# A nanobody against ribosome-binding factor A

Ribosome-binding factor A helps the small bacterial ribosomal subunit mature; this one came from an unclassified Candidatus Omnitrophota bacterium. The site spanned helices, a short stretch of strand and neighbouring loops.

Target sequence: MQGKRIERVATLVKHELGEALTKRLRDPRIGFVTVTEVKLSDDLKYAQVFYSVLGTDEEKQNTAKGLKKARGFLQHELAIALKLRLTPHLTFVLDSSLDQGMKIDRILKSIHEENTVEKQCLIP

Starting nanobody: QVQLQESGGGSVQAGGSLRLSCVASGSDFSSYVMDWYRQAPGKQRELVAGINPDGRTGYGDFVKGRFTISRDNAKNTVYLQMDSLKPEDTAVYYCAARDFPGSPSDYRYWGHGTQVTVSS

Structure prediction before any mutation:
Amino acid sequence: MQGKRIERVATLVKHELGEALTKRLRDPRIGFVTVTEVKLSDDLKYAQVFYSVLGTDEEKQNTAKGLKKARGFLQHELAIALKLRLTPHLTFVLDSSLDQGMKIDRILKSIHEENTVEKQCLIP
Amino acid sequence: QVQLQESGGGSVQAGGSLRLSCVASGSDFSSYVMDWYRQAPGKQRELVAGINPDGRTGYGDFVKGRFTISRDNAKNTVYLQMDSLKPEDTAVYYCAARDFPGSPSDYRYWGHGTQVTVSS
């Protein structure tokens, strides 16, 4: 069941990083960021955080610098929110393709296929 | 959980301006990331602008300073001020709200859309 635990933790990390980046982090170098995917190592010690930035190439470059400097803050936020014994080390990877409509359409279609009836949102 | 209703669309000549509004009802508006998307016939939907709960904004490259997103948390409303409109801006504009990106069970909430038509 390690694969399902990894996926569950990755989803929680994605959620919590999105929260921190949009509500709590106050670094002017960081632009309009969305966390698009989190990939965890099998031992949960490392996380690749894929993100997108809505903006110019300069804003993307500045965001990358800001995220690198904010790594410790973000790891601290994860440790508190998820109550993990070991917080994964974060590496940020720009994903220029995932903030486009195609990614969003795939997510909507997956939810629609699974939850085609009366529910307003999916409850697992 | 969140219901979104856009208004302010219409027809305008190139170079003109429109202000779109999106009123949210239901859940706590101030905690959402609010986005404007647009979709022209035969094209993929594209993100136009977004605004975080902390007020931070982003714009697609094609905007080139012509649009301004803002929010009024007291009125549960997000706005898109569109200036210097071009025929290429013709599309249905959608308001969207998201709490955060996440699992397949965490999806964006969408409005019904408002048509913007820019004639040359």

Residues are numbered sequentially, not by an antibody scheme. All structures and binding effects came from computation rather than experiment. Each step mutated the incumbent, the best design up to then.

## Glutamate in place of Gly102

In the binder's CDR3, Gly102 hydrogen-bonded through its backbone to target Lys14. The glutamate variant was predicted to be less able to bind, and was dropped. Glu102 lay against target His15 but lacked that bond, which may have mattered in this loop arrangement.

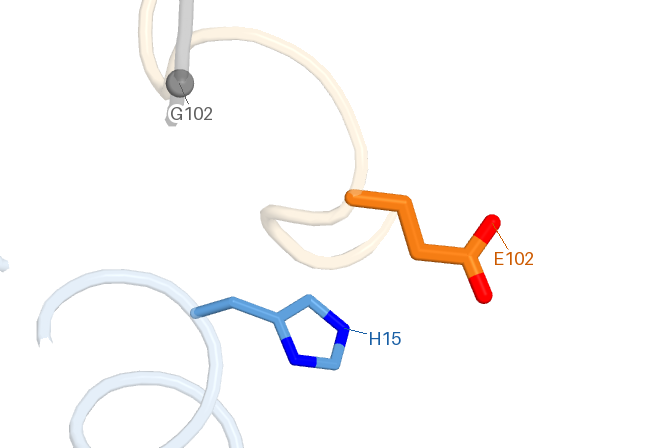
Glutamate in place of Gly102 near target His15, with the old side chain gray, the new orange and target residues blue. The close-ups each come from a single predicted structure, whose polar contacts are dashed; a bond that most other predictions lack is treated as absent in the text.

## Alanine in place of Pro104

Pro104, also in CDR3, only grazed target Ile111. With alanine, the modelled interface surpassed the incumbent's, and the mutation was kept. The binder shifted: Ala104 contacted target Thr36, and both it and Gly102 formed backbone hydrogen bonds with the backbone of target Val35. Removing proline's ring frees an amide hydrogen and loosens the chain, which probably allowed this pairing.

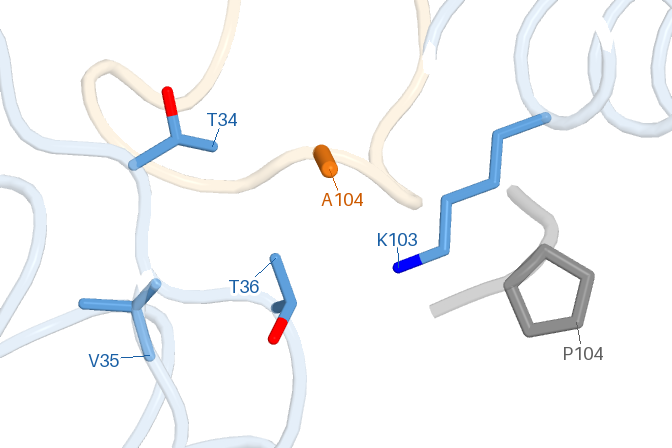
Alanine in place of Pro104, with target Thr34, Val35 and Thr36.

## Lysine in place of Gly50

Gly50 of CDR2 lightly touched target Phe32 and Leu54. With lysine, the complex was expected to be far less stable, so glycine stayed. No reliable binding pose emerged; a long, charged chain probably could not fit beside these hydrophobic residues.

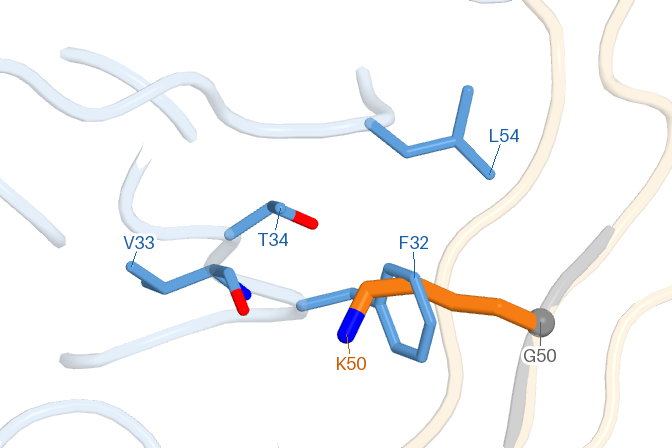
Lysine in place of Gly50, overlaid on the earlier pose near target Phe32 and Leu54.

## Methionine in place of Gly58

Gly58 of CDR2 brushed the same two target residues. In the methionine variant, the predicted interaction was greatly weakened, and it was discarded. Again the binder found no convincing placement. Since methionine is hydrophobic, bulk seemed a likelier obstacle than polarity.

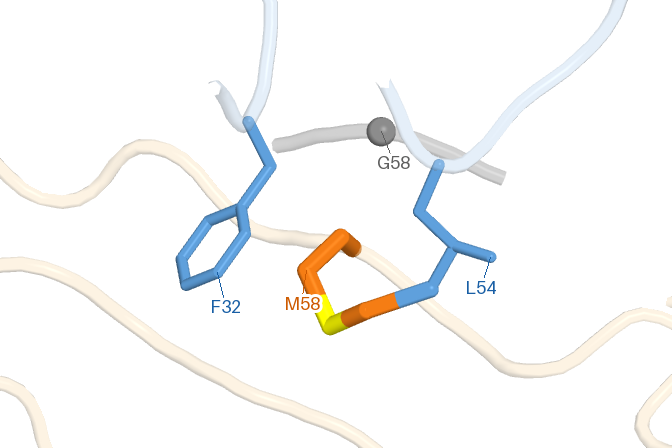
Methionine in place of Gly58, with target Phe32 and Leu54.

## Glycine in place of Asp35

Asp35 of CDR1 scarcely reached target Phe32. Given glycine, the binder was predicted to bind worse, and aspartate remained. Gly35 made no lasting contact. The binder moved, gaining a salt bridge from Asp106 to target Lys14 but losing packing at target Gly31 and Thr36. Aspartate may have supported the binder's own loops.

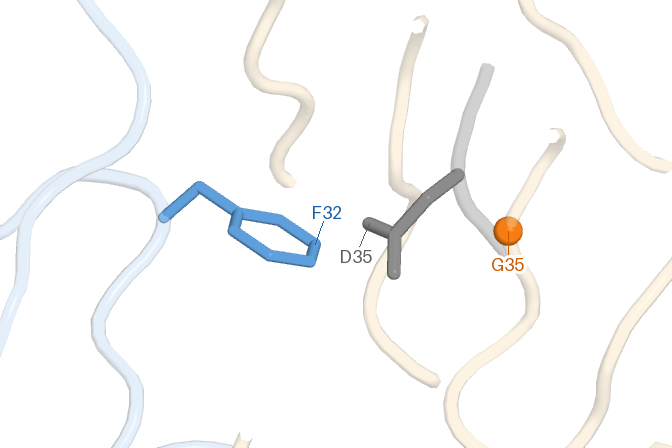
Glycine in place of Asp35, with target Phe32.

## Leucine in place of Phe100

Phe100 of CDR3 rested on target His15. Leucine was computed to make little difference, and the incumbent stood. Leu100 kept that contact, while a shift let binder Asp61 hydrogen-bond to the backbone of target Thr56. An aromatic ring was apparently dispensable.

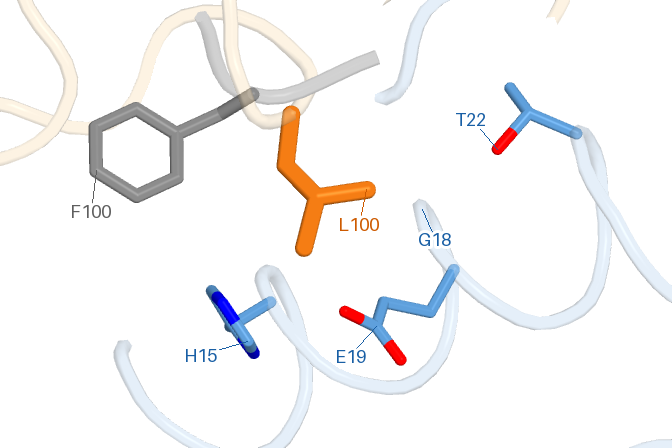
Leucine in place of Phe100, with target His15, Glu19 and Thr22.

## Glutamate, leucine and lysine in place of Arg56, Ser103 and Arg108

Arg56 of CDR2 hydrogen-bonded to the backbones of target Leu21, Leu25, Ile30 and Gly31. In CDR3, Ser103 contacted target Lys14 and Arg108 skimmed target Ile104. The triple variant was predicted to be far less able to bind, and was rejected. It had no dependable pose. Glutamate cannot donate arginine's hydrogen bonds, a plausible cause, though no mutation was isolated.

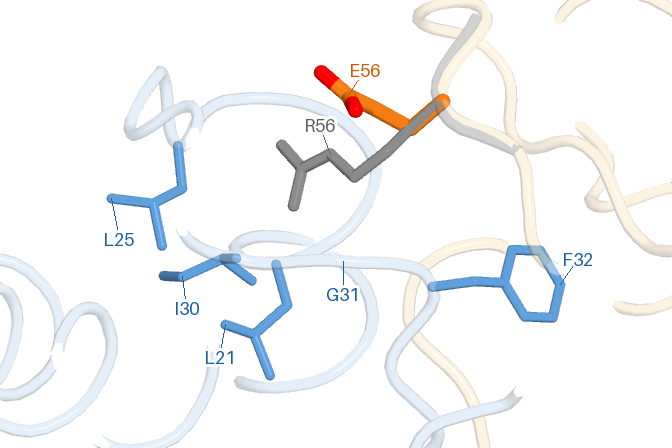
Glutamate in place of Arg56, overlaid on the earlier pose near target Leu21, Leu25, Ile30 and Gly31.

## Isoleucine, threonine and proline in place of Val33, Asn52 and Arg108

The binder's Val33 (CDR1) and Asn52 (CDR2) sat against target Phe32, Asn52 also met target Thr22, and Arg108 was peripheral. The modelled interface fell far short of the incumbent's, and none was retained. Ile33 and Thr52 still reached Phe32, but Thr52 missed Thr22 and Pro108 had no consistent partner. The displaced binder also lost contacts at target His15, Lys23 and Ile30, suggesting a generally poorer fit.

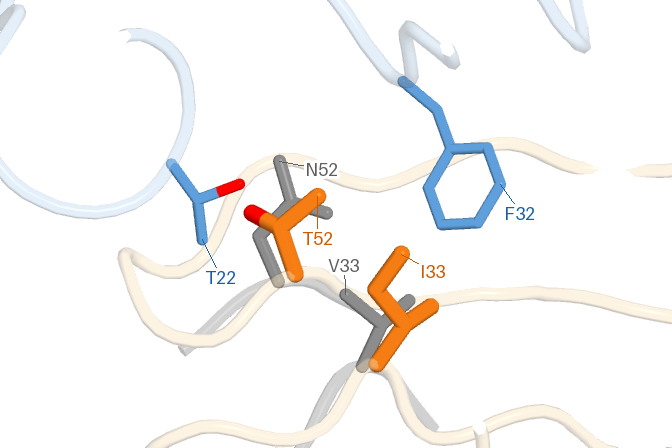
Threonine in place of Asn52 and isoleucine in place of Val33, with target Thr22 and Phe32.

## Lysine, proline and leucine in place of Asn52, Ala104 and Arg108

Asn52 touched target Thr22 and Phe32, Ala104 paired with target Val35, and Arg108 contributed little contact. The mutated complex was expected to be much less stable, and was set aside. Lys52 kept only Phe32, while Pro104 and Leu108 hardly met the target. Proline's loss of the backbone pairing probably contributed, although all three changed together.

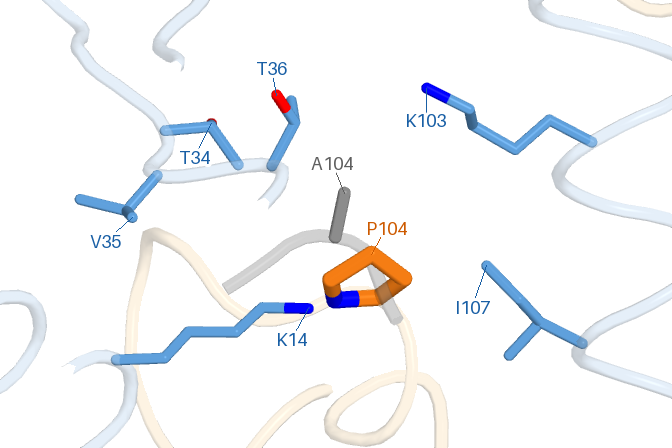
Proline in place of Ala104, with target Thr34, Val35 and Thr36.

## Isoleucine in place of Arg56

Besides bonding to the target backbone, Arg56 lay along target Ile30 and Gly31. With isoleucine, the computed interaction was weakened, so arginine stayed. Ile56 touched only Gly31, and the binder shifted. This loop seemed to need hydrogen-bond donors that a hydrocarbon side chain could not supply.

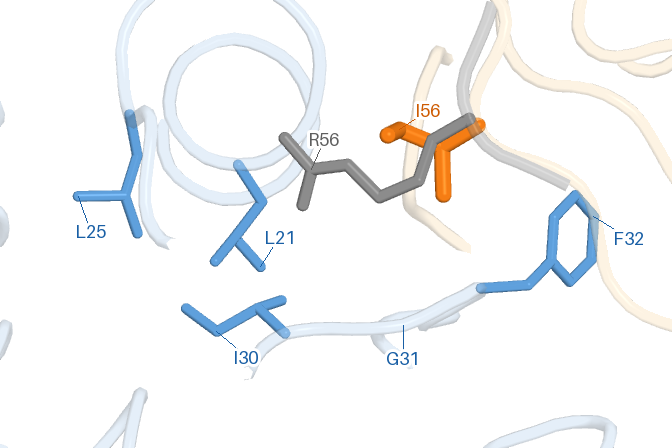
Isoleucine in place of Arg56, with target Leu21, Leu25, Ile30 and Gly31.

## Isoleucine in place of Asp54

Asp54 of CDR2 contacted target Thr22 and shared a backbone hydrogen bond with it. The isoleucine variant was predicted to bind better and became the incumbent. Ile54 lacked that bond but nestled against target Thr22 and Lys23, and Arg56 gained a bond to the backbone of target Asp27. Nonpolar packing apparently outweighed the losses, which included contacts at target Phe32 and Thr36.

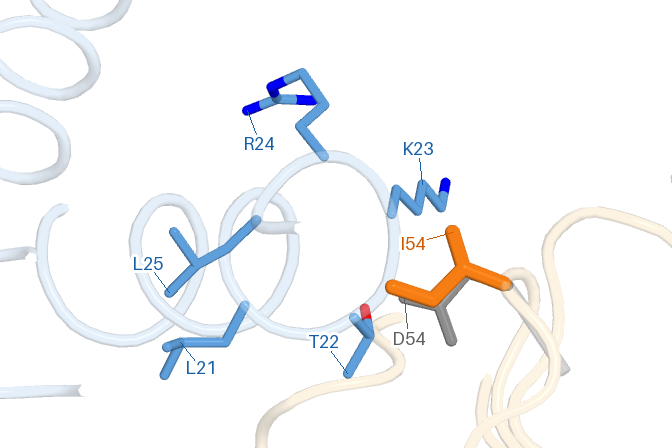
Isoleucine in place of Asp54, with target Thr22, Lys23 and Arg24.

## Histidine, isoleucine and glutamate in place of Asn52, Tyr59 and Gly102

Asn52 now touched only target Thr22, Tyr59 of CDR2 grazed target Leu54 and Gly55, and Gly102 paired with target Val35. Together the mutations were a predicted improvement, and all were carried forward.

The binder resettled, with His52 against target Thr22, Phe32 and Val33 and hydrogen-bonded to the last one's backbone. Ile54 regained the backbone bond to Thr22 and reached target Arg24. Ile59 remained marginal, and Glu102 gave up the Val35 pairing. Histidine was the likeliest contributor, especially as glutamate alone had fared worse earlier, but it was never tested singly.

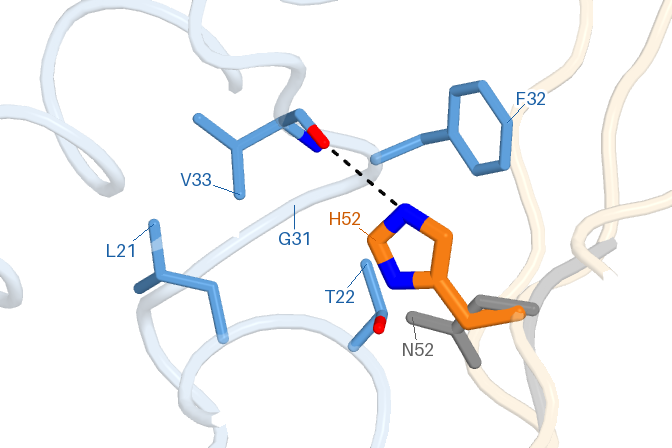
Histidine in place of Asn52, with target Thr22, Phe32 and Val33.

## Tyrosine, arginine and serine in place of His52, Gly58 and Arg108

His52 engaged target Thr22, Phe32 and Val33, Gly58 lay near target Phe32 and Leu54, and Arg108 near target Ile104. This variant was predicted to be much less able to bind, and was abandoned. No trustworthy pose was found. Crowding at position 58 would echo the methionine result, though the other mutations could have contributed.

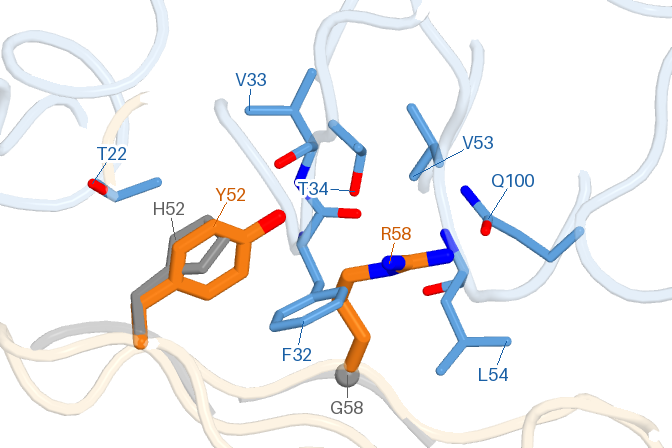
Tyrosine in place of His52 and arginine in place of Gly58, overlaid on the earlier pose near target Thr22, Phe32 and Leu54.

## Glutamine in place of Ser31

Ser31 of CDR1 just reached target Lys23. With glutamine, the modelled interface roughly equalled the incumbent's, and serine stayed. Gln31 hydrogen-bonded to Lys23, but a shift parted binder Arg45 from target Leu108, perhaps cancelling the gain.

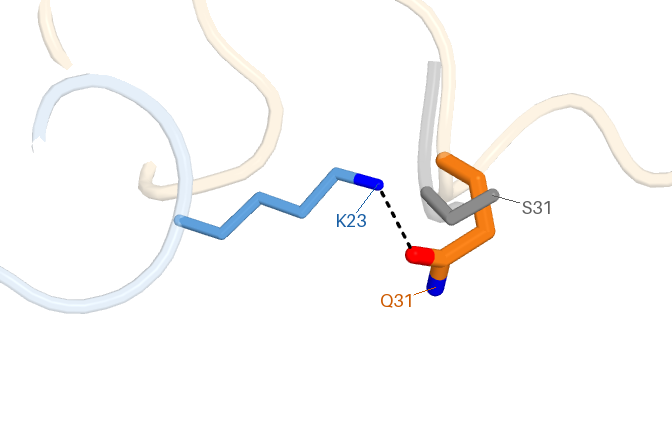
Glutamine in place of Ser31, with target Lys23.

## Lysine in place of Pro53

Pro53 of CDR2 leaned on target Thr22 and Lys23. With lysine, the complex was expected to be less stable, and proline remained. Lys53 kept both contacts, adding a salt bridge to target Glu19 and a backbone bond to Thr22. However, the binder moved off target Arg24 and Leu108; proline's rigidity may have been worth more.

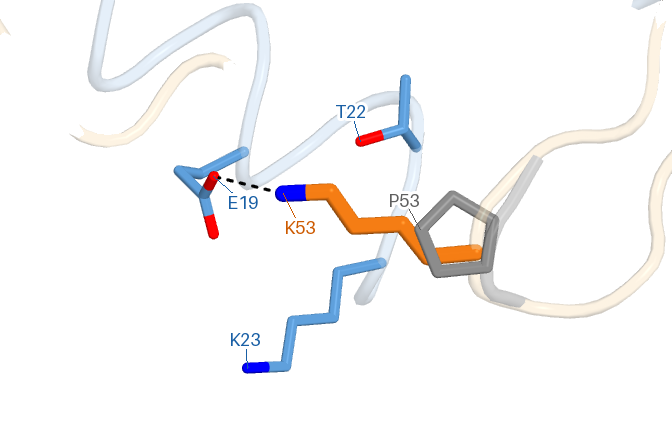
Lysine in place of Pro53, with target Glu19, Thr22 and Lys23.

## What the predictions favored

The best design carried His52, Ile54, Ile59, Glu102 and Ala104. Its interface was modelled with confidence, and it was predicted to bind far better than the starting nanobody.

Final nanobody: QVQLQESGGGSVQAGGSLRLSCVASGSDFSSYVMDWYRQAPGKQRELVAGIHPIGRTGIGDFVKGRFTISRDNAKNTVYLQMDSLKPEDTAVYYCAARDFPESASDYRYWGHGTQVTVSS

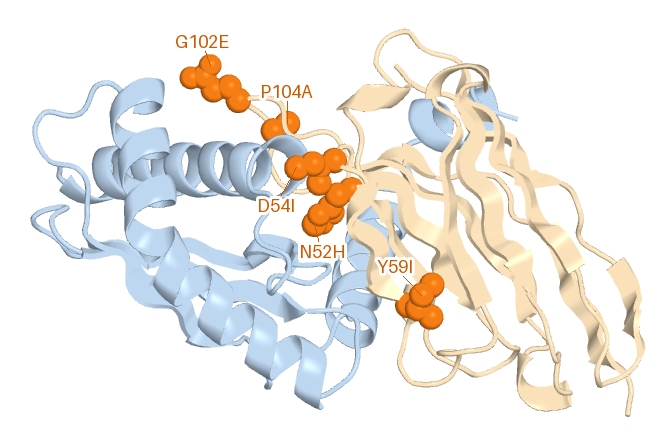
The final complex, target pale blue and binder pale orange, with side chains differing from the start as orange spheres.

The predictions favored an interface centred on CDR2: arginine at 56 for the backbone of the target's Leu25–Ile30 loop, proline at 53 and isoleucine at 54 against target Thr22 and Lys23, and probably histidine at 52 beside target Phe32. In CDR3, alanine was preferred to proline at 104, though its early contacts did not persist, and either phenylalanine or leucine at 100 suited target His15. Framework Tyr37, Arg45 and Trp110 covered the target's Ile104–Leu108 patch, while binder Lys64 and Asp106 formed salt bridges with target Glu59 and Lys14, respectively.

The predictions argued against large side chains at binder positions 50 and 58, stripping Asp35 to glycine, and replacing Arg56. Added polar bonds at 31 and 53 brought no predicted benefit when packing elsewhere was lost.